User: What is the target, and where does the binder sit?

Target: MFVSDLTQETRARFRTLDERRSVRDAAGAFADAQLGLLIVCTDTGEASGVVSKSDLVRHLARSGSTEAPLAEVMSRAVVFASAASDLRQTWQLMVQRRLQNLPLLGASGRPIGTLDIRDALEAILSNEERQESELINYIAGNGYR

Starting binder: MPKFIKNFYELLEKYKEENGDEYDYIYGSGIIMDLLLDAALGKYFYPDKAEQVFKNYEERIKESPLSEEEKKRALEELEKYHNAFKEEEKQ

The two are predicted to dock like this:
Amino acid sequence: MFVSDLTQETRARFRTLDERRSVRDAAGAFADAQLGLLIVCTDTGEASGVVSKSDLVRHLARSGSTEAPLAEVMSRAVVFASAASDLRQTWQLMVQRRLQNLPLLGASGRPIGTLDIRDALEAILSNEERQESELINYIAGNGYR
Amino acid sequence: MPKFIKNFYELLEKYKEENGDEYDYIYGSGIIMDLLLDAALGKYFYPDKAEQVFKNYEERIKESPLSEEEKKRALEELEKYHNAFKEEEKQ
Repeated sequence: MFVSDLTQETRARFRTLDERRSVRDAAGAFADAQLGLLIVCTDTGEASGVVSKSDLVRHLARSGSTEAPLAEVMSRAVVFASAASDLRQTWQLMVQRRLQNLPLLGASGRPIGTLDIRDALEAILSNEERQESELINYIAGNGYR
Repeated sequence: MPKFIKNFYELLEKYKEENGDEYDYIYGSGIIMDLLLDAALGKYFYPDKAEQVFKNYEERIKESPLSEEEKKRALEELEKYHNAFKEEEKQ
């Protein structure tokens, strides 16, 4: 399976904000959708960083302004994947690095989605269950047996 | 800075240290961490919606592929933090 096999799921969790938008704007985006991560972009649409809910809470706990621009809060050292990445290997990387969400970038450095670790695991498990069921049906009825 | 946001942040960090290495990070401690973050941000920015966060996460746990034992444990943790959240609302 590839990350692109989950395009519906990764697009459903996909939100971007311009890096000049505020902490308040990011909190609003998290409140409006079931997001684990926001991808922060330049004015030309290239990904410049990511913001998690933990980043926002940390900023506020340190008395940071709700009006601070995302460029000041975001993480710039970003682990990411592509549509062509192997899903199981990507999921294993997320577990190893303790990443609940992973930004997906296209060839131009533009964001194309966000992978949630639970969506990835559920897809892996569902695919294994289907393969097991297909093997059982082959043994029971349609194969040389 | 509101006292409750700092208290939730400290609770979140403590939860990660006590549970992150030995607990199912994907559905167990990971879901509770998400819940605490959403509750803290909701209380800070959207206090009229903060209670709904706990209901949304209860449904998320029930619909997950966790085992029934894991769901029971996660729902018990959710109720613990829901009660703590209610006590902070009274202050």

Advisor: The target is a CBS domain-containing protein from Alphaproteobacteria. Its largely helical site mixes hydrophobic residues, such as V57, L60, W91 and L121, with basic ones, such as K53, R98 and R118. The 91-residue minibinder meets it mainly through its first two helices. All structures and binding outcomes here are predicted, not measured.

User: Is the binder's L37A mutant worse at binding than the starting design?

Advisor: No, it is predicted to be better, and becomes the current lead. In helix 2, L37 rests against the target's K53, S54 and V57. Alanine keeps only K53, but the binder's L12 now reaches S54 and its A40 reaches V57. The smaller side chain may let those neighbours settle in.

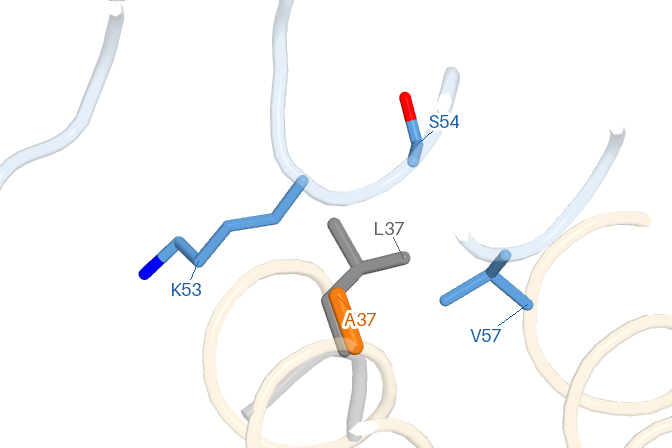
L37A beside the target's K53, S54 and V57, with the old side chain gray, the new one orange and target residues blue. Only one of the repeated predictions is pictured each time, with dashes for its possible hydrogen bonds; a bond that most other predictions lack is treated as absent in the text.

User: Does the I5V mutant retain less affinity than the current lead?

Advisor: Yes, it is predicted to retain less. I5, in helix 1, lies against the target's V57 and L60, while valine makes no lasting contact. One carbon shorter, it probably cannot reach this hydrophobic patch. The lead keeps I5.

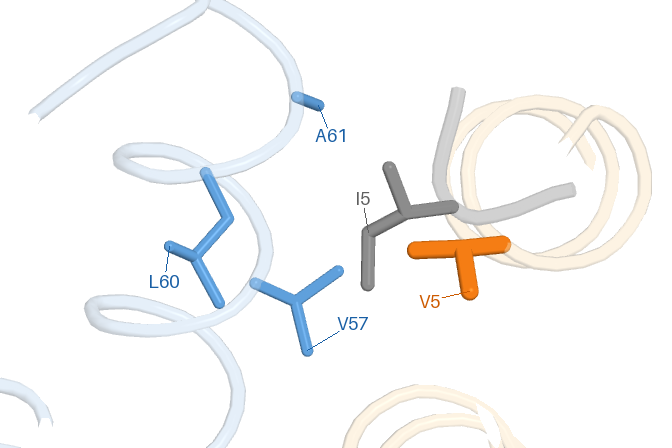
I5V with the target's V57, L60 and A61.

User: Do G20K and Y27L together hurt binding?

Advisor: Yes, they hurt predicted binding, so the lead stands. In the loop, K20 keeps glycine's backbone hydrogen bond to the target's R98 and adds packing there. In helix 2, L27 touches the target's R118 and L121 but loses tyrosine's hydrogen bond to the R118 backbone. Neither mutation can be blamed alone.

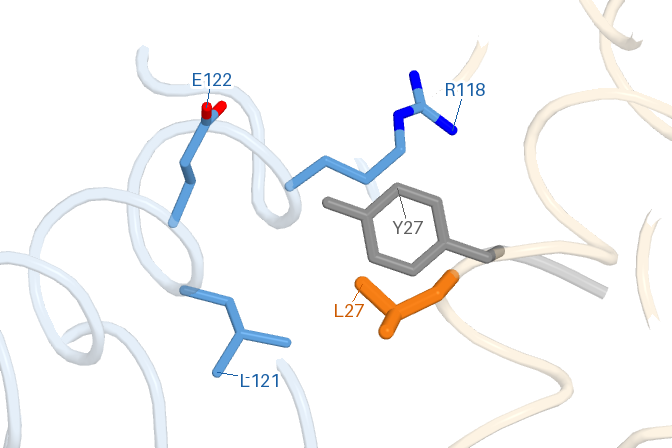
Y27L with the target's R118, L121 and E122.

User: Is this a worse binder after Y27F alone?

Advisor: Yes, it is predicted to bind worse and is set aside. Phenylalanine packs against the target's R118 and L121, but lacks the hydroxyl for bonding to the R118 backbone. The binder's D21 also loses its salt bridge to the target's R98. The hydroxyl seems useful in this particular lead.

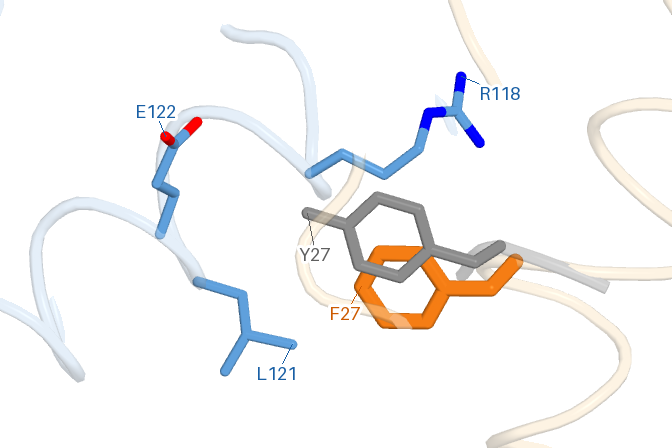
Y27F with the target's R118, L121 and E122.

User: Which direction does binding move with R60F?

Advisor: Sharply downward in the prediction, so R60 stays. This helix 3 arginine sits near the target's R118, and removing a like charge might seem helpful. Yet the mutant cannot be placed reliably on the target. The contacts do not explain why.

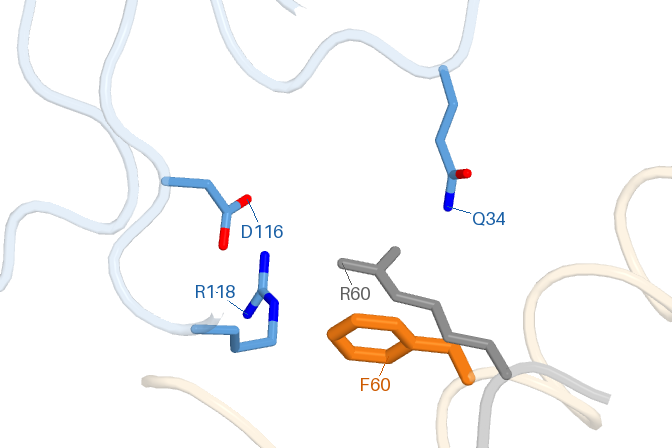
R60F laid onto the lead's pose, with the target's Q34, D116 and R118.

User: Is the F8T, G42N mutant worse at binding than the current lead?

Advisor: No, it is predicted to be far better and takes over as lead. Neither F8 in helix 1 nor G42 in helix 2 holds a steady contact. Now T8 sits against the target's V57 and N42 grazes its A31. The binder's Y9 also gains a hydrogen bond to the target's R62, although salt bridges to R98 and R118 disappear. Compact threonine may fit better, but the mutations share the credit.

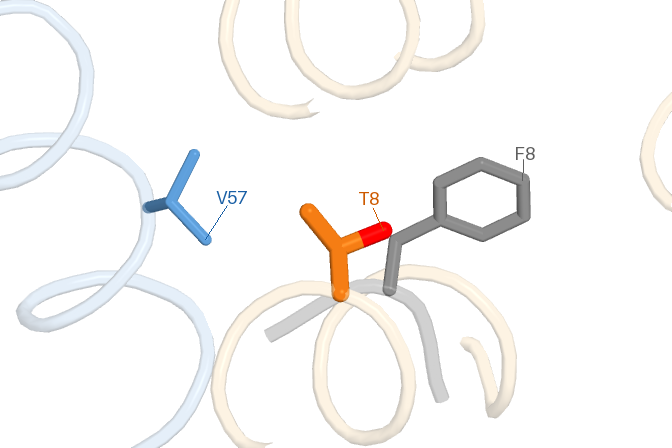
F8T with the target's V57.

User: Does the F45I mutant retain less affinity?

Advisor: Yes, far less by prediction, and F45 stays. At the end of helix 2, its ring spans the target's R24, A27, L60 and T66. Isoleucine reaches only A27 and T66, suggesting that this spot needs a broad side chain as well as a hydrophobic one.

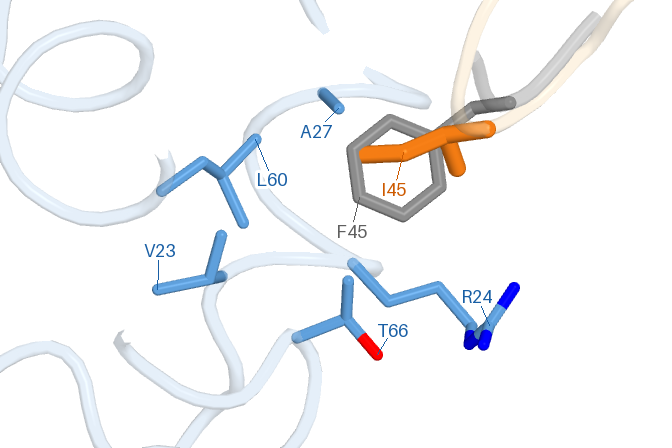
F45I with the target's V23, R24, A27, L60 and T66.

User: Does N42A hurt binding?

Advisor: Yes, it hurts in the model, so the lead keeps N42. Asparagine only brushes the target's A31, and alanine has no stable contact. Position 42 evidently contributes, though so light a touch hardly explains how.

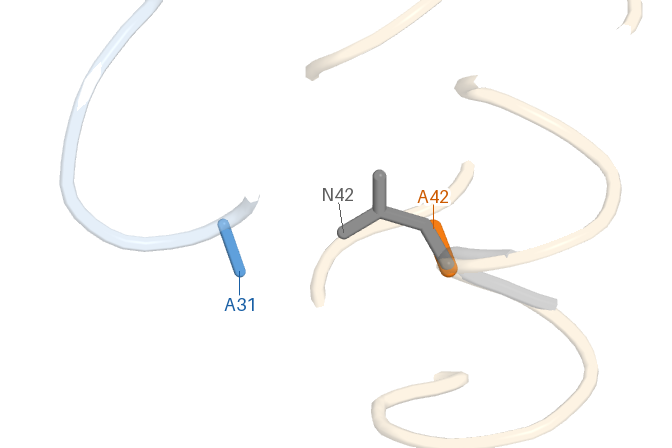
N42A with the target's A31.

User: Is this a worse binder after K16E, G20K, I26V and Y27L?

Advisor: No, it is predicted to bind better, and this becomes the current lead. K16E removes a positive charge near the target's R58, and both E16 and K20 skim its R98. In helix 2, V26 trades isoleucine's packing on the target's W91, R118 and L121 for V95 and R98, keeping I117 and the backbone bond to R118. L27 gives up tyrosine's R118 packing and E122 hydrogen bond to cover L121, while the binder's Y23 takes up W91 and V95. G20K and Y27L fare worse as a pair in an earlier lead, so their effect seems to depend on context.

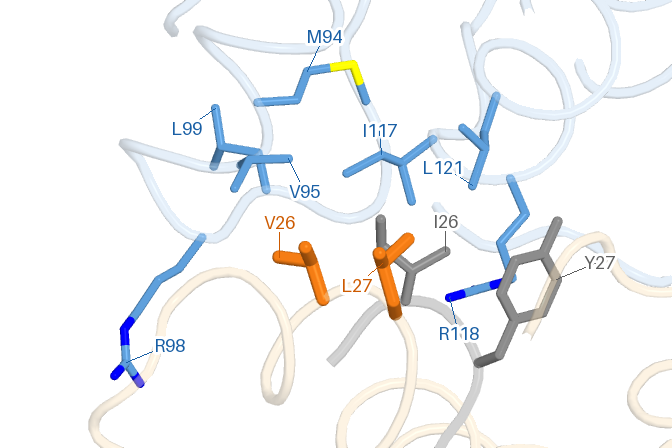
I26V and Y27L with the target's M94, V95, R98, L99, I117, R118 and L121.

User: Which direction does binding move with L12R and L41H?

Advisor: Steeply downward, as computed, and neither is kept. L12 in helix 1 covers the target's S54 and V57, and L41 in helix 2 covers K53, L56 and V57. The mutant finds no dependable binding position. Charged or polar groups probably suit this hydrophobic surface poorly, though either mutation could be responsible.

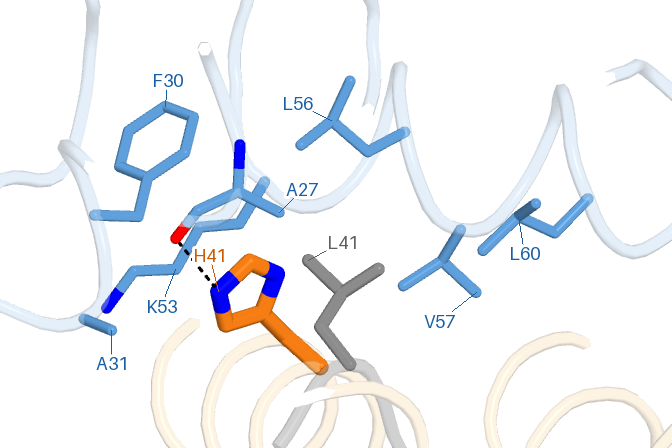
L41H with the target's A27, F30, A31, K53, L56, V57 and L60.

User: Is the E22R, I31K, K49D, Y57I mutant worse at binding than the current lead?

Advisor: Yes, it is predicted to be far worse and is dropped. In helix 2, R22 loses glutamate's packing against the target's V95 and Q96, and K31 still meets R118 but brings a like charge. In helix 3, D49 forfeits lysine's salt bridge to the target's D32, and I57 loses tyrosine's faint contact with K53. Mismatched charges are a plausible cause, but no mutation is isolated.

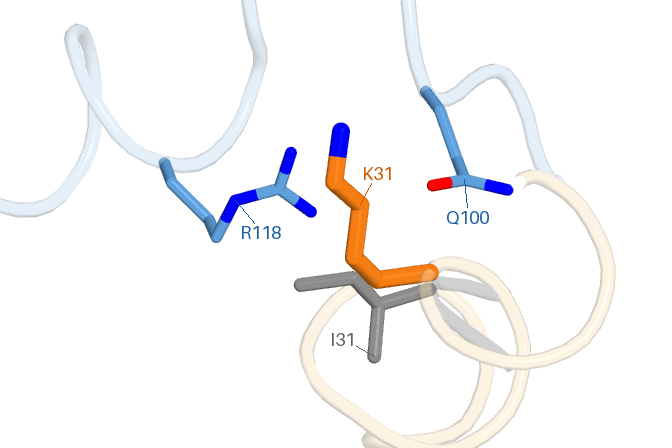
I31K with the target's Q100 and R118.

User: Does the L12V, Y25A, N42Q, Y44F mutant retain less affinity?

Advisor: Yes, its modelled affinity is lower, and the lead stands. V12 lets go of the target's V57 and only grazes S54, while A25 loses tyrosine's packing against R98. Q42 meets the target's A31 more fully, and F44 adds L60 to its T66 contact. The losses from shrinking side chains may outweigh those gains.

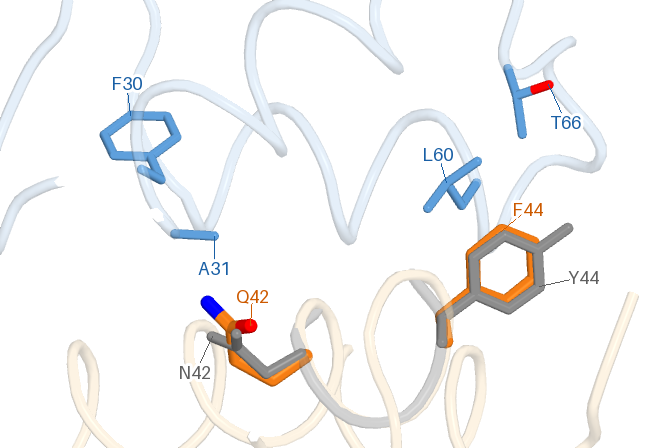
Y44F and N42Q with the target's F30, A31, L60 and T66.

User: Do E16F, Y23M, N42Q and K49H hurt binding?

Advisor: Yes, predicted binding suffers, so none carries forward. F16 gains packing and a backbone hydrogen bond with the target's R98, and Q42 again rests on A31. However, M23 keeps the target's W91 without V95, and H49 lacks the salt bridge to D32. Histidine, mostly neutral, is probably a poor substitute for lysine there, though its share is unknown.

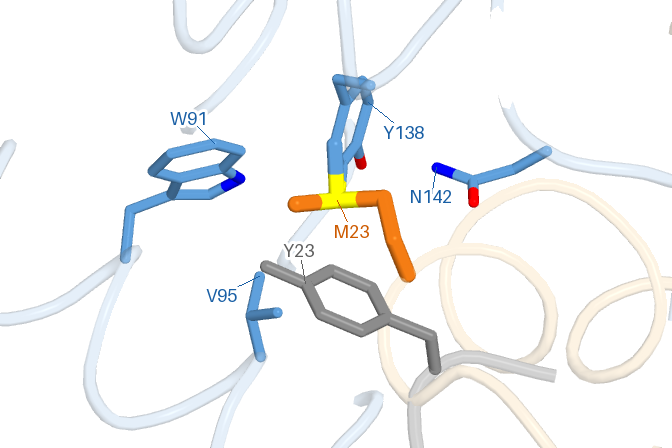
Y23M with the target's W91, V95, Y138 and N142.

User: Is this a worse binder after E16Q, K20L, G30Y and D34N?

Advisor: Yes, it is expected to bind worse, and the lead is unchanged. Q16 makes a backbone hydrogen bond to the target's R98, which L20, like lysine, only skims. In helix 2, Y30 replaces glycine's backbone bond to the target's Q100 with packing on Q100 and I117. N34 swaps the K53 salt bridge for hydrogen bonds to K53 and Q100. Losing negative charge beside a basic surface may contribute.

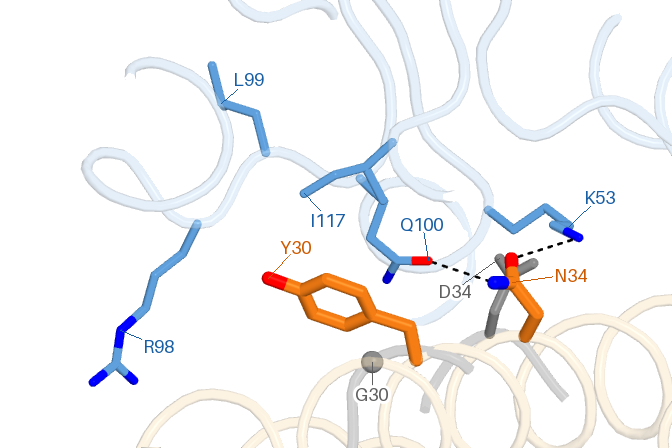
G30Y and D34N with the target's K53, R98, L99, Q100 and I117.

User: Which direction does binding move with Y9F, E22P, D34N and P65A?

Advisor: Downward in the model, so these are left behind. F9 still lies against the target's R58 and A61 but cannot hydrogen-bond to R62. P22 keeps V95 and loses Q96, while N34 exchanges the K53 salt bridge for a bond to Q100. The loop's P65 covers the target's R118, L121 and E122, whereas alanine just brushes E122. Each gives something up, so the cause is unresolved.

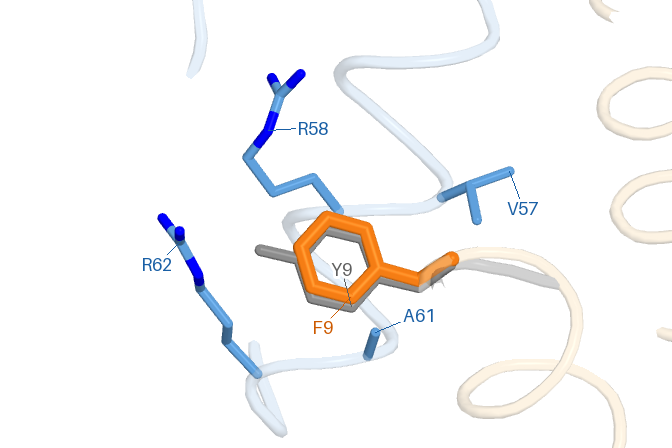
Y9F with the target's V57, R58, A61 and R62.

User: Is the T8I mutant worse at binding than the current lead?

Advisor: Yes, far worse by prediction, and T8 stays. Threonine nestles against the target's V57, but isoleucine makes no persistent contact, and the binder's L12 slips off the target's S54. Since phenylalanine also fails to engage here, a small side chain may matter more than hydrophobicity.

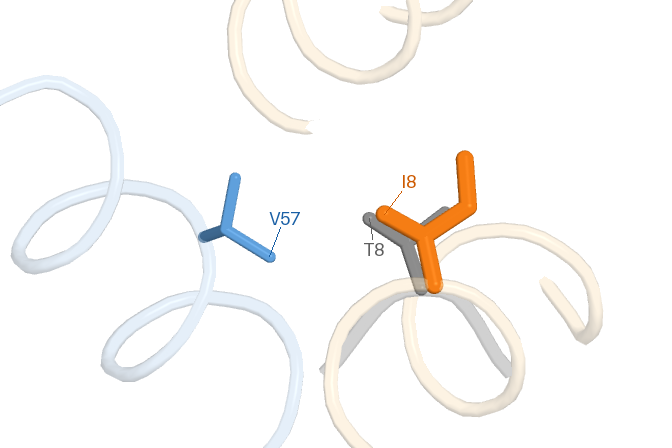
T8I with the target's V57.

User: Does the L27D, P65E mutant retain less affinity?

Advisor: Yes, it is predicted to retain less and is not kept. D27 loses leucine's contact with the target's L121. E65 gives up proline's packing on R118 and L121 and sits against the like-charged E122. Lost hydrophobic contact and repulsion could both contribute.

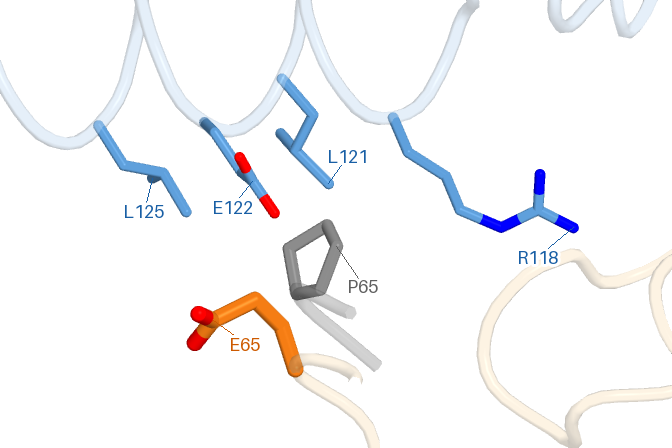
P65E with the target's R118, L121, E122 and L125.

User: Which design is best overall?

Advisor: The one carrying F8T, K16E, G20K, I26V, Y27L, L37A and G42N. It is predicted to bind far better than the start, with a confidently modelled interface.

Final binder: MPKFIKNTYELLEKYEEENKDEYDYVLGSGIIMDLLADAALNKYFYPDKAEQVFKNYEERIKESPLSEEEKKRALEELEKYHNAFKEEEKQ

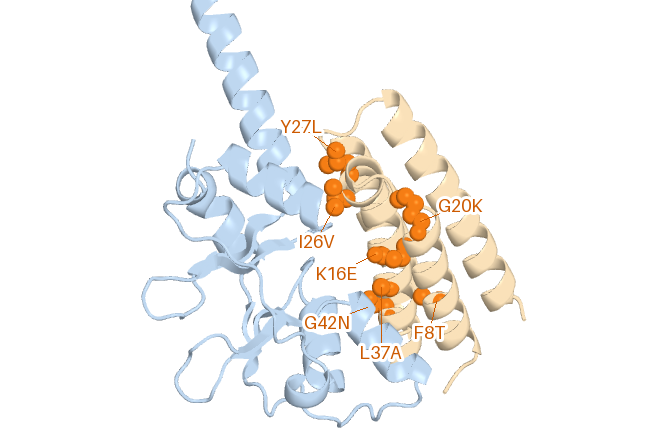
The final complex, with the target pale blue, the binder pale orange and side chains that differ from the start as orange spheres.

User: What does this target want from a binder?

Advisor: The predictions favor close hydrophobic packing around the target's V57 and L60, from the binder's I5, L12, L41 and aromatic F45, with small residues at 8 and 37. They also prefer asparagine to alanine at 42. On the patch formed by the target's W91, V95, I117 and L121, the best design uses Y23, V26, L27 and P65, though the support comes from combined mutations.

Among polar contacts, the favored design pairs its D34 and D38 with the target's K53, K49 with D32, R60 with D116, and the Y9 hydroxyl with R62.

The predictions argue against shortening I5, replacing F45 with isoleucine, enlarging T8 or swapping R60 for phenylalanine. More tentatively, they disfavor polar groups at 12 and 41, positive charge at 31, and negative charge at 27, 49 and 65.